User: The target is 4a-hydroxytetrahydrobiopterin dehydratase from Thiotrichaceae, and the binder is a 71-residue minibinder.
Target sequence: MADSSDLTDWRIDNKPPVMTKRYEFESYDKTRLFVNALADLSENTGYFPNLTFSQTQATVTIFTDEPKLGDKEFDFALDTDKIGSQYSKISVSNYD
Starting binder sequence: SNLRILRVPLDDGKIIVELGYDERTGEWFVTFPMKAVASDQKLDIDIDEDGTFTVRFGDEVVIIPAELLRQ

Co-folded model of the target and the binder:
């Protein structure tokens, strides 16, 4: 499911093609756990986003050199949300 | 005014880490490519209780004291 049904608060742009989401955490320890888990995901999938993090937040930027975002980028975003739901206070919520 | 950003080049400039600190809130920010963390040199960035950043990439260690990031 590559549309917004399971993707909460991803900002999707087309000029340039990029997806951005901010996650918030209760503590620095939780923030670091998210960052480390995302690094593992990147190694396992071969996709490498840019990351900004602070004491209690992380912002993931998913980009492509192609004219538009494709299945690889959307799949990475979905997997990132699964990691976010493990550690973040602001992750996938009920929207059905 | 309240936010200062410092660019830290690593691996002969192939990797740029951006460090920011907002003295009003005590909040810092770190921007980096995830590929550097996943490499065998393993980028690691931490801040201690005094606000000093330690940036490590393989054998490279850069220590950025908090006063360099304050206004």
């Amino acid at each position: 499911m590559a549309d917004s049904s399971d993707l909460t608060d991803w900002r999707i742009d087309n000029k340039p093609p990029v997806m951005t989401k901010r996650y918030e955490f209760e503590s620095y320890d939780k923030t670091r756990l998210f960052v480390n888990a995302l690094a593992d995901l990147s190694e396992n999938t071969g996709y490498f986003p840019n990351l900004t993090f602070s004491q209690t937040q992380a912002t993931v930027t998913i980009f492509t050199d192609e004219p538009k975002l494709g299945d690889k980028e959307f799949d990475f975003a979905l997997d990132t949300d699964k990691i976010g739901s493990q550690y973040s206070k602001i992750s996938v919520s009920n929207y059905d | 005014s309240n936010l200062r950003i410092l660019r830290v080049p690593l691996d002969d400039g192939k990797i740029i880490v951006e460090l920011g600190y907002d003295e009003r809130t005590g909040e810092w920010f770190v921007t980096f490519p995830m590929k550097a963390v996943a490499s065998d040199q393993k980028l690691d960035i931490d801040i201690d209780e005094d606000g000093t950043f330690t940036v490590r990439f393989g054998d490279e260690v850069v220590i950025i004291p908090a006063e360099l990031l304050r206004q």
All structures and binding effects here are computed estimates, and only experiments could confirm them. Take I45->V/D46->F first, on strand 4 of the binder. What happens?

Model: This double mutant is predicted to bind much more tightly than the start, so it becomes the running best. In the start, D46 hydrogen-bonds to the target's Y28 and forms a salt bridge with its R32. F46 gives up both and rests against Y28 instead. The backbone of residue 45 still hydrogen-bonds to R32, with either side chain. A likely reason is that an aromatic ring suits the tyrosine better than a charged group does, though the two mutations are not separated.

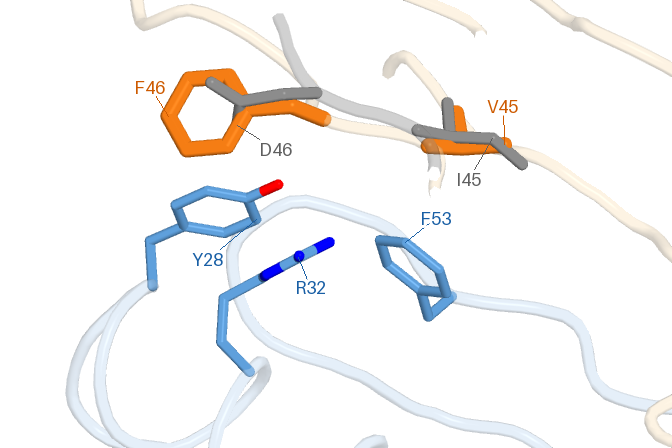
Close-up of I45->V/D46->F, with the old side chains gray, the new ones orange and the target's Y28, R32 and F53 blue. Dashes in these pictures mark polar contacts in a single prediction; some don't hold up in repeat predictions, and the text doesn't count them.

User: Now E27->D/I47->P. E27 is on strand 3, where it hydrogen-bonds to the target's S54 and pairs with its R22. I47 is on strand 4, among Y28, F53, S54 and Q55. Does the design tolerate the pair?

Model: No, it is predicted to be very harmful, and the running best stays. Neither D27 nor P47 keeps a steady contact with the target. I47 had also hydrogen-bonded to Y28 through its backbone, and proline has no backbone N-H to offer, which may be part of the trouble. W28 gains contacts with Y28, F53 and S54, but they don't rescue the prediction.

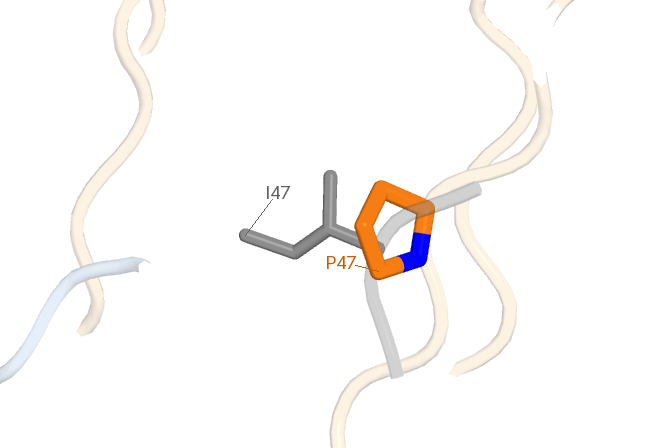
Close-up of I47->P, with the old binder laid onto the new pose and no target residue close enough to be drawn.

User: What about V30->Y/T31->S, in the middle of strand 3? V30 touches the target's F53 and shares a backbone-to-backbone hydrogen bond with it, while T31 hydrogen-bonds to T52.

Model: This mutant underperforms the running best by a wide margin in silico. The model can't place either new residue with confidence, so the contacts can't say what went wrong. Tyrosine is far bulkier than valine, and crowding is one possible inference.

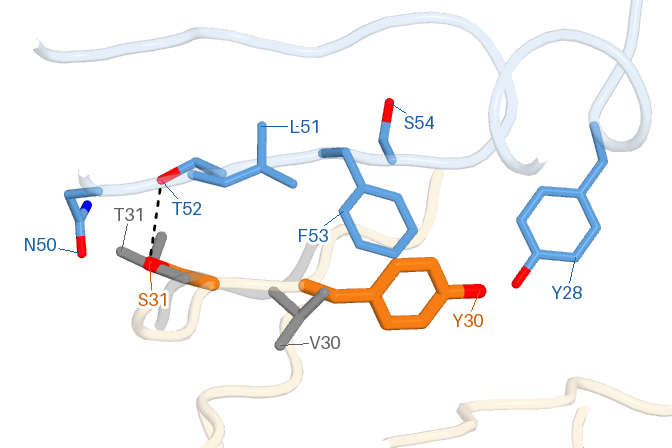
Close-up of V30->Y/T31->S, with the target's Y28, N50, L51, T52, F53 and S54 drawn.

User: And E27->R/A38->I? That reverses the charge on strand 3 and enlarges a loop residue that sits against the target's E43 and F48.

Model: It is predicted to bind much more weakly, so nothing is carried forward. R27 only grazes Q55, losing the links to R22 and S54, and I38 has no steady contact at all. Farther off, the backbone hydrogen bonds from V45 to R32 and from I47 to Y28 vanish. Part of the cost may be that arginine, being positive, can't pair with R22 as glutamate does.

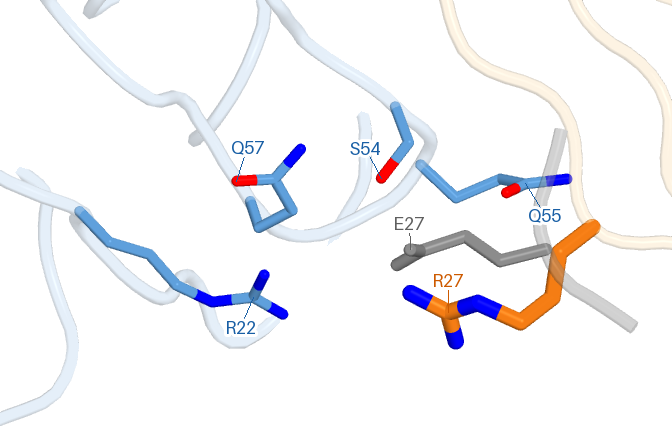
Close-up of E27->R, with the target's R22, S54, Q55 and Q57 drawn.

User: Try W28->S/V30->F, again on strand 3. W28 makes only light contact with the target's F53, S54 and Q55.

Model: That swap is also predicted to be very harmful. Yet S28 makes the same light contacts as W28, and F30 keeps both the backbone pairing and the touch on F53. The visible losses are elsewhere: M34 leaves F48, and I47 leaves F53. These contacts don't fully explain so large a drop.

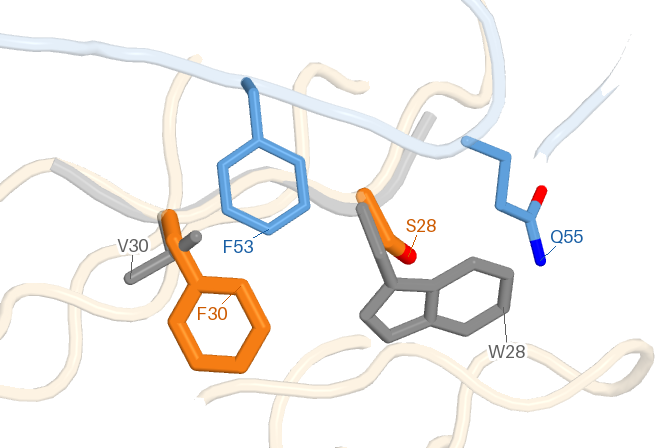
Close-up of W28->S/V30->F, with the target's F53 and Q55 drawn.

User: Next is M34->G/V37->L, in the loop after strand 3. M34 reaches the target's L38, A39, F48, P49 and L51, while V37 lightly meets A39 and E43.

Model: The mutant is predicted to bind far more weakly than the running best. G34 keeps just one backbone hydrogen bond, now to N50, and the whole pose shifts. L37 does gain contact with A39 and P49, but E27 loses its hold on R22 and S54. Glycine has no side chain to fill the greasy patch that methionine covered, a plausible reason for the drop.

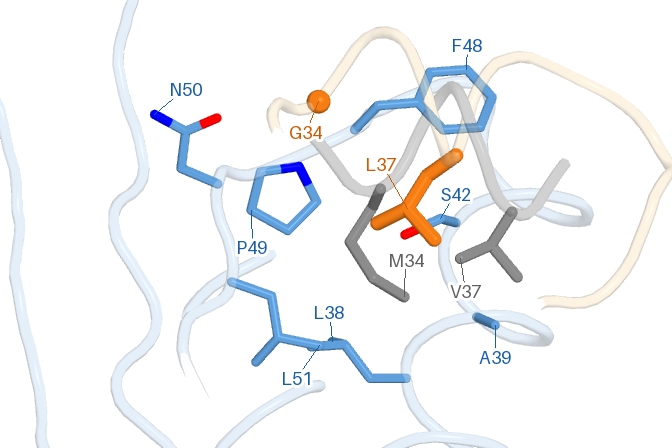
Close-up of M34->G/V37->L, with the target's L38, A39, S42, F48, P49, N50 and L51 drawn.

User: What does F46->E/I47->T do? It puts an acid back at 46 and a smaller, more polar residue at 47, both on strand 4.

Model: In silico it falls far short of the running best. E46 forms a salt bridge with the target's R32 but leaves Y28. T47 keeps contact with Q55 alone, losing Y28, F53 and S54 along with its backbone hydrogen bond. The new charge pair apparently doesn't repay the lost hydrophobic contact.

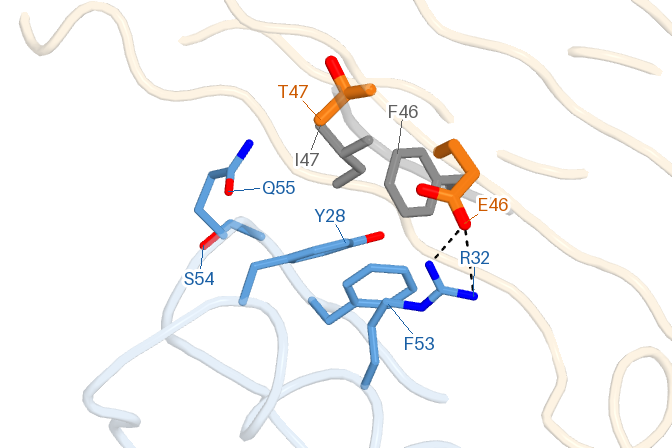
Close-up of F46->E/I47->T, with the target's Y28, R32, F53, S54 and Q55 drawn.

User: Then a gentler change in the loop, M34->L/K35->A. K35 lies against the target's F48.

Model: Gentle or not, it is predicted to be very harmful. L34 still covers L38, A39, P49 and L51 and keeps the backbone pairing with P49, but it no longer reaches F48. A35 does still touch F48, and A38 loses E43. These are small changes for a large predicted loss, so the contacts explain it only in part.

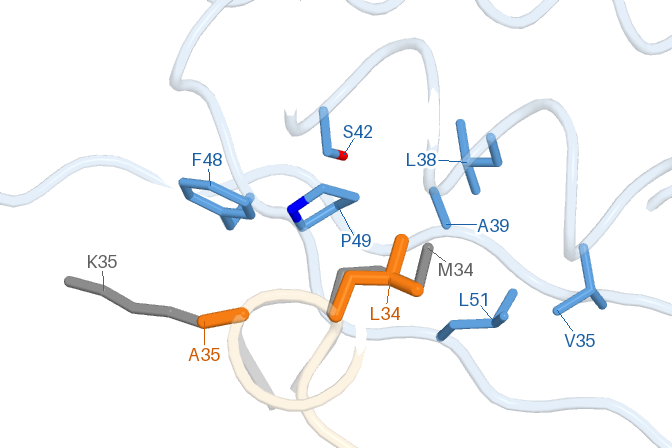
Close-up of M34->L/K35->A, with the target's V35, L38, A39, S42, F48, P49 and L51 drawn.

User: Back to strand 3 with W28->Q/V30->A. How does this pair fare?

Model: It is predicted to be helpful and becomes the running best, with Q28 and A30 carried forward. Q28 makes the same light contacts as W28, and A30 still pairs with the target's F53 through the backbone and touches it. V45 gains contact with F53, while M34 loses F48. Perhaps a small residue at 30 sits more easily beside the phenylalanine, but the contacts barely change and the credit can't be divided.

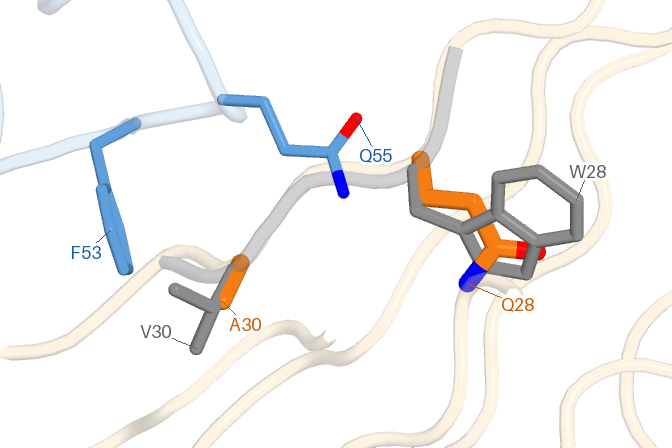
Close-up of W28->Q/V30->A, with the target's F53 and Q55 drawn.

User: How about A38->G/D44->E/V45->T? D44, on strand 4, forms a salt bridge with the target's R32.

Model: It comes out level with the running best, so it is predicted to be harmless and isn't adopted. E44 loses the salt bridge even though it carries the same charge, and G38 trades F48 for a faint touch on E43. T45 keeps V45's contacts with R32 and F53. Q28 gains a backbone hydrogen bond to S54, which may offset some of the loss.

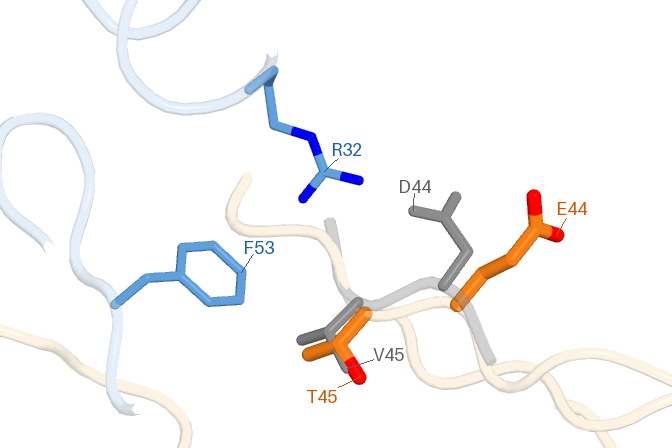
Close-up of D44->E/V45->T, with the target's R32 and F53 drawn.

User: Would a bigger ring in the loop help? Consider F29->Q/M34->F, where F29 is a strand 3 residue touching the target's T52.

Model: The prediction is much weaker binding. F34 holds all of M34's contacts and adds V35, and Q29 stays against T52. However, V37 loses A39 and F46 loses Y28. More contact at 34 clearly isn't enough; the ring may be a poor fit there, though F29->Q could equally be to blame.

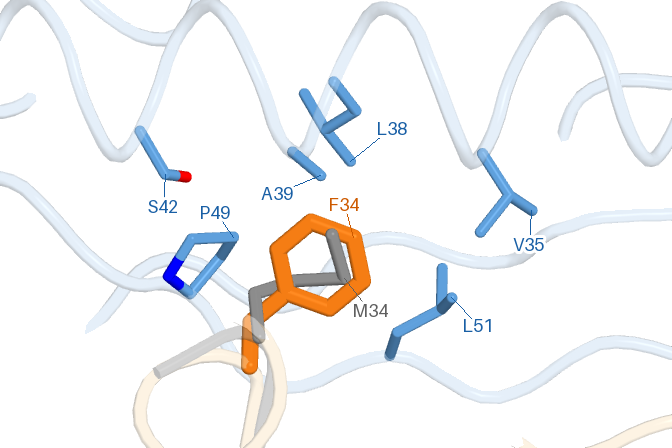
Close-up of M34->F, with the target's V35, L38, A39, S42, P49 and L51 drawn.

User: Now K35->F/A38->S/I64->V. The first two are in the loop, and I64 is on strand 6, away from the target.

Model: This triple mutant outperforms the running best in silico and replaces it. F35 stays against the target's F48, now ring to ring, a plausible gain over a charged lysine. S38 leaves F48 for a faint touch on E43. Around it, A36 meets E43, the backbone of S39 hydrogen-bonds to E43, and K42 forms a salt bridge with D40. V64 still touches nothing on the target, and the three effects can't be separated.

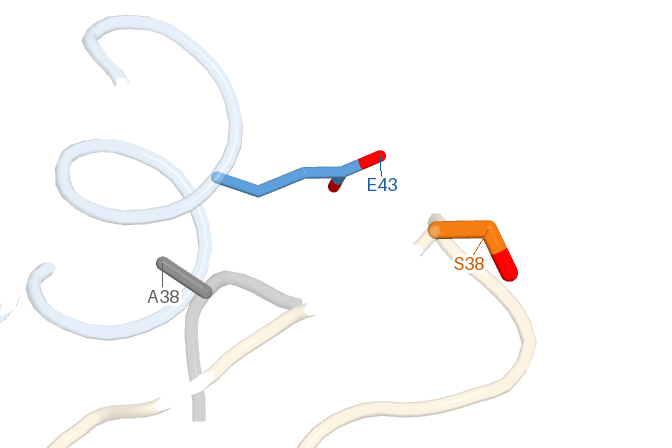
Close-up of A38->S, with the old binder laid onto the new pose and the target's E43 drawn.

User: Next, F32->A/S39->P/F46->D. F32 is on strand 3 against the target's L51 and F53, and F46 now lies against R32.

Model: It is predicted to bind much more weakly. A32 keeps its backbone pairing with L51 but no side-chain contact, P39 loses the hydrogen bond to E43, and K42 lets go of D40. D46 regains its hydrogen bond to Y28, without rescuing the design. Losing the large ring at 32 probably costs hydrophobic contact.

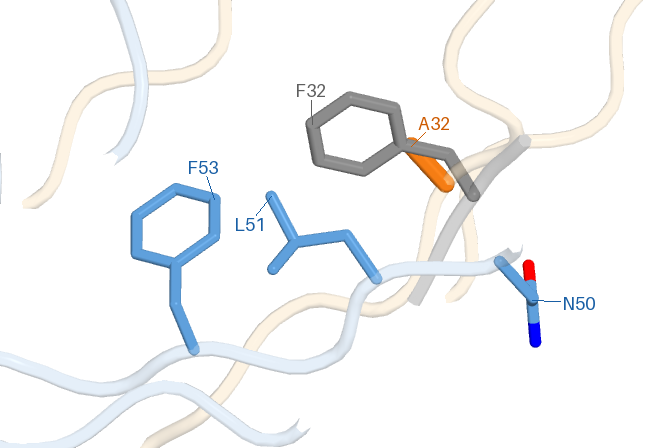
Close-up of F32->A, with the target's N50, L51 and F53 drawn.

User: Does a larger replacement do better, as in F32->L/S39->K/F46->D?

Model: Not by much, if at all: this too is predicted to be very harmful. L32 keeps the backbone pairing and F53 but loses side-chain contact with L51. K39 has no steady contact, K42 again loses D40, and D46 hydrogen-bonds to Y28. Leucine may be too small to span both residues, though D46 and the change at 39 are possible culprits as well.

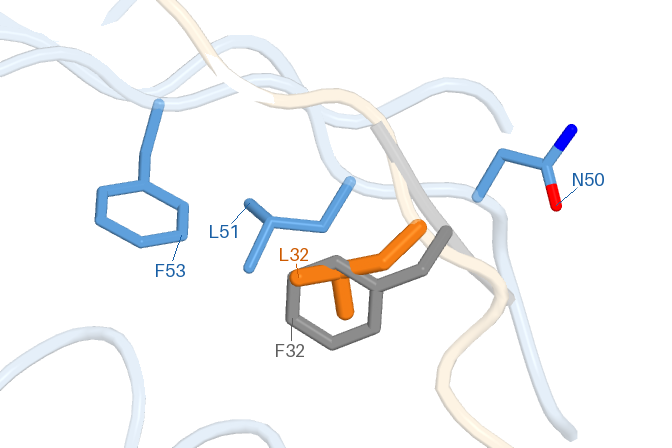
Close-up of F32->L, with the target's N50, L51 and F53 drawn.

User: What if valine returns at 30 alongside a longer loop residue, A30->V/A36->M?

Model: The pair underperforms badly in silico. V30 and M36 each keep the contacts of the alanine they replace, to the target's F53 and E43. The visible loss is at K42, which no longer reaches D40 or E43. The bulkier side chains may disturb the loop, but which one matters is unresolved.

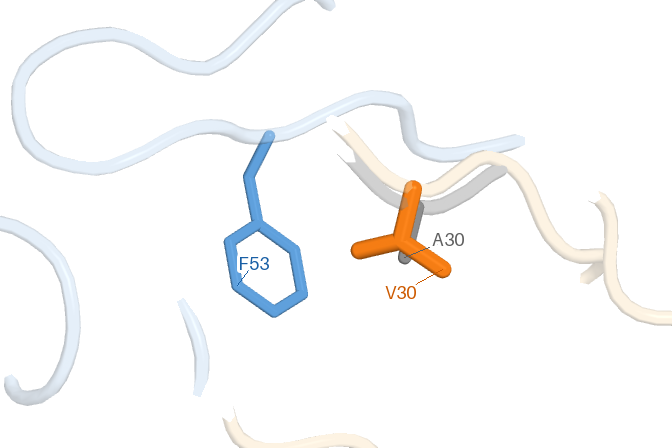
Close-up of A30->V, with the target's F53 drawn.

User: And E27->M/F35->L, which removes a charge and a ring?

Model: It is predicted to be neutral, about equal to the running best, so it isn't carried forward. M27 still touches the target's S54 but loses the hydrogen bond, and L35 covers F48 as F35 did. I47 gains S54, perhaps a small compensation.

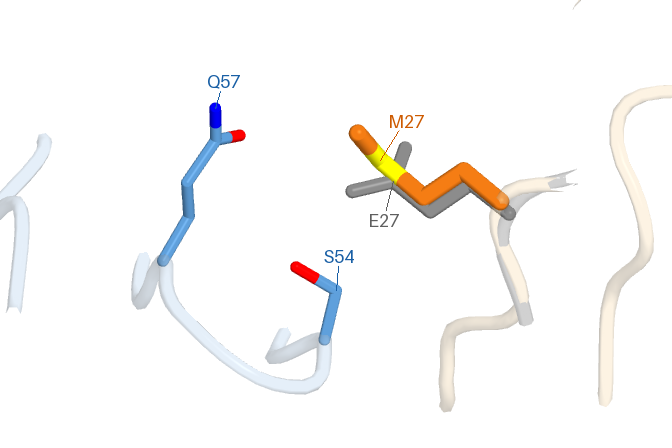
Close-up of E27->M, with the target's S54 and Q57 drawn.

User: Which design is best overall, and what does this target want from a binder?

Model: The best is the design with I45->V/D46->F, W28->Q/V30->A and K35->F/A38->S/I64->V, predicted to bind far more tightly than the start.
Best binder sequence: SNLRILRVPLDDGKIIVELGYDERTGEQFATFPMFAVSSDQKLDVFIDEDGTFTVRFGDEVVIVPAELLRQ

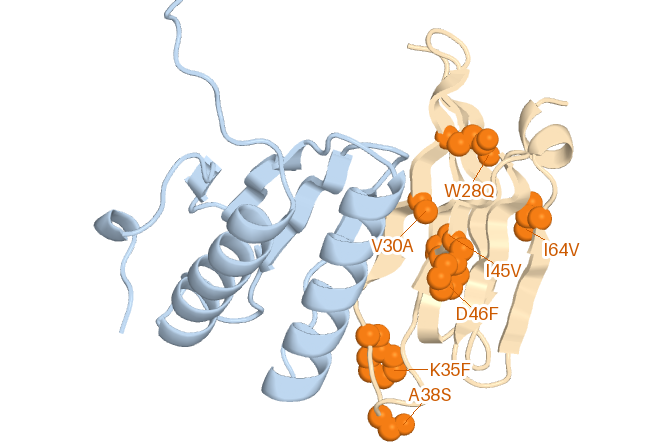
The whole complex, with the target pale blue, the binder pale orange and the side chains that differ from the start as orange spheres.

The predictions favor a strand 3 that pairs by backbone with the target's L51 and F53, with a small residue at 30 and phenylalanine at 32. Methionine suits 34, over the patch of L38, A39, P49 and L51; glycine, leucine and phenylalanine all came in losing pairs. At 35, a hydrophobic side chain should cover F48, and leucine seems to serve as well as phenylalanine. On strand 4, keep isoleucine at 47 and phenylalanine at 46, since each return to an acid at 46 came in a losing combination. K42 is worth keeping near D40 and E43.

Position 27 tolerates methionine, so its charge looks dispensable, and so does D44's salt bridge with R32. What to avoid is bulk at 30, proline or threonine at 47, and polar contacts bought by giving up hydrophobic ones. Most of these mutations were made together, so each lesson is a lead to test singly.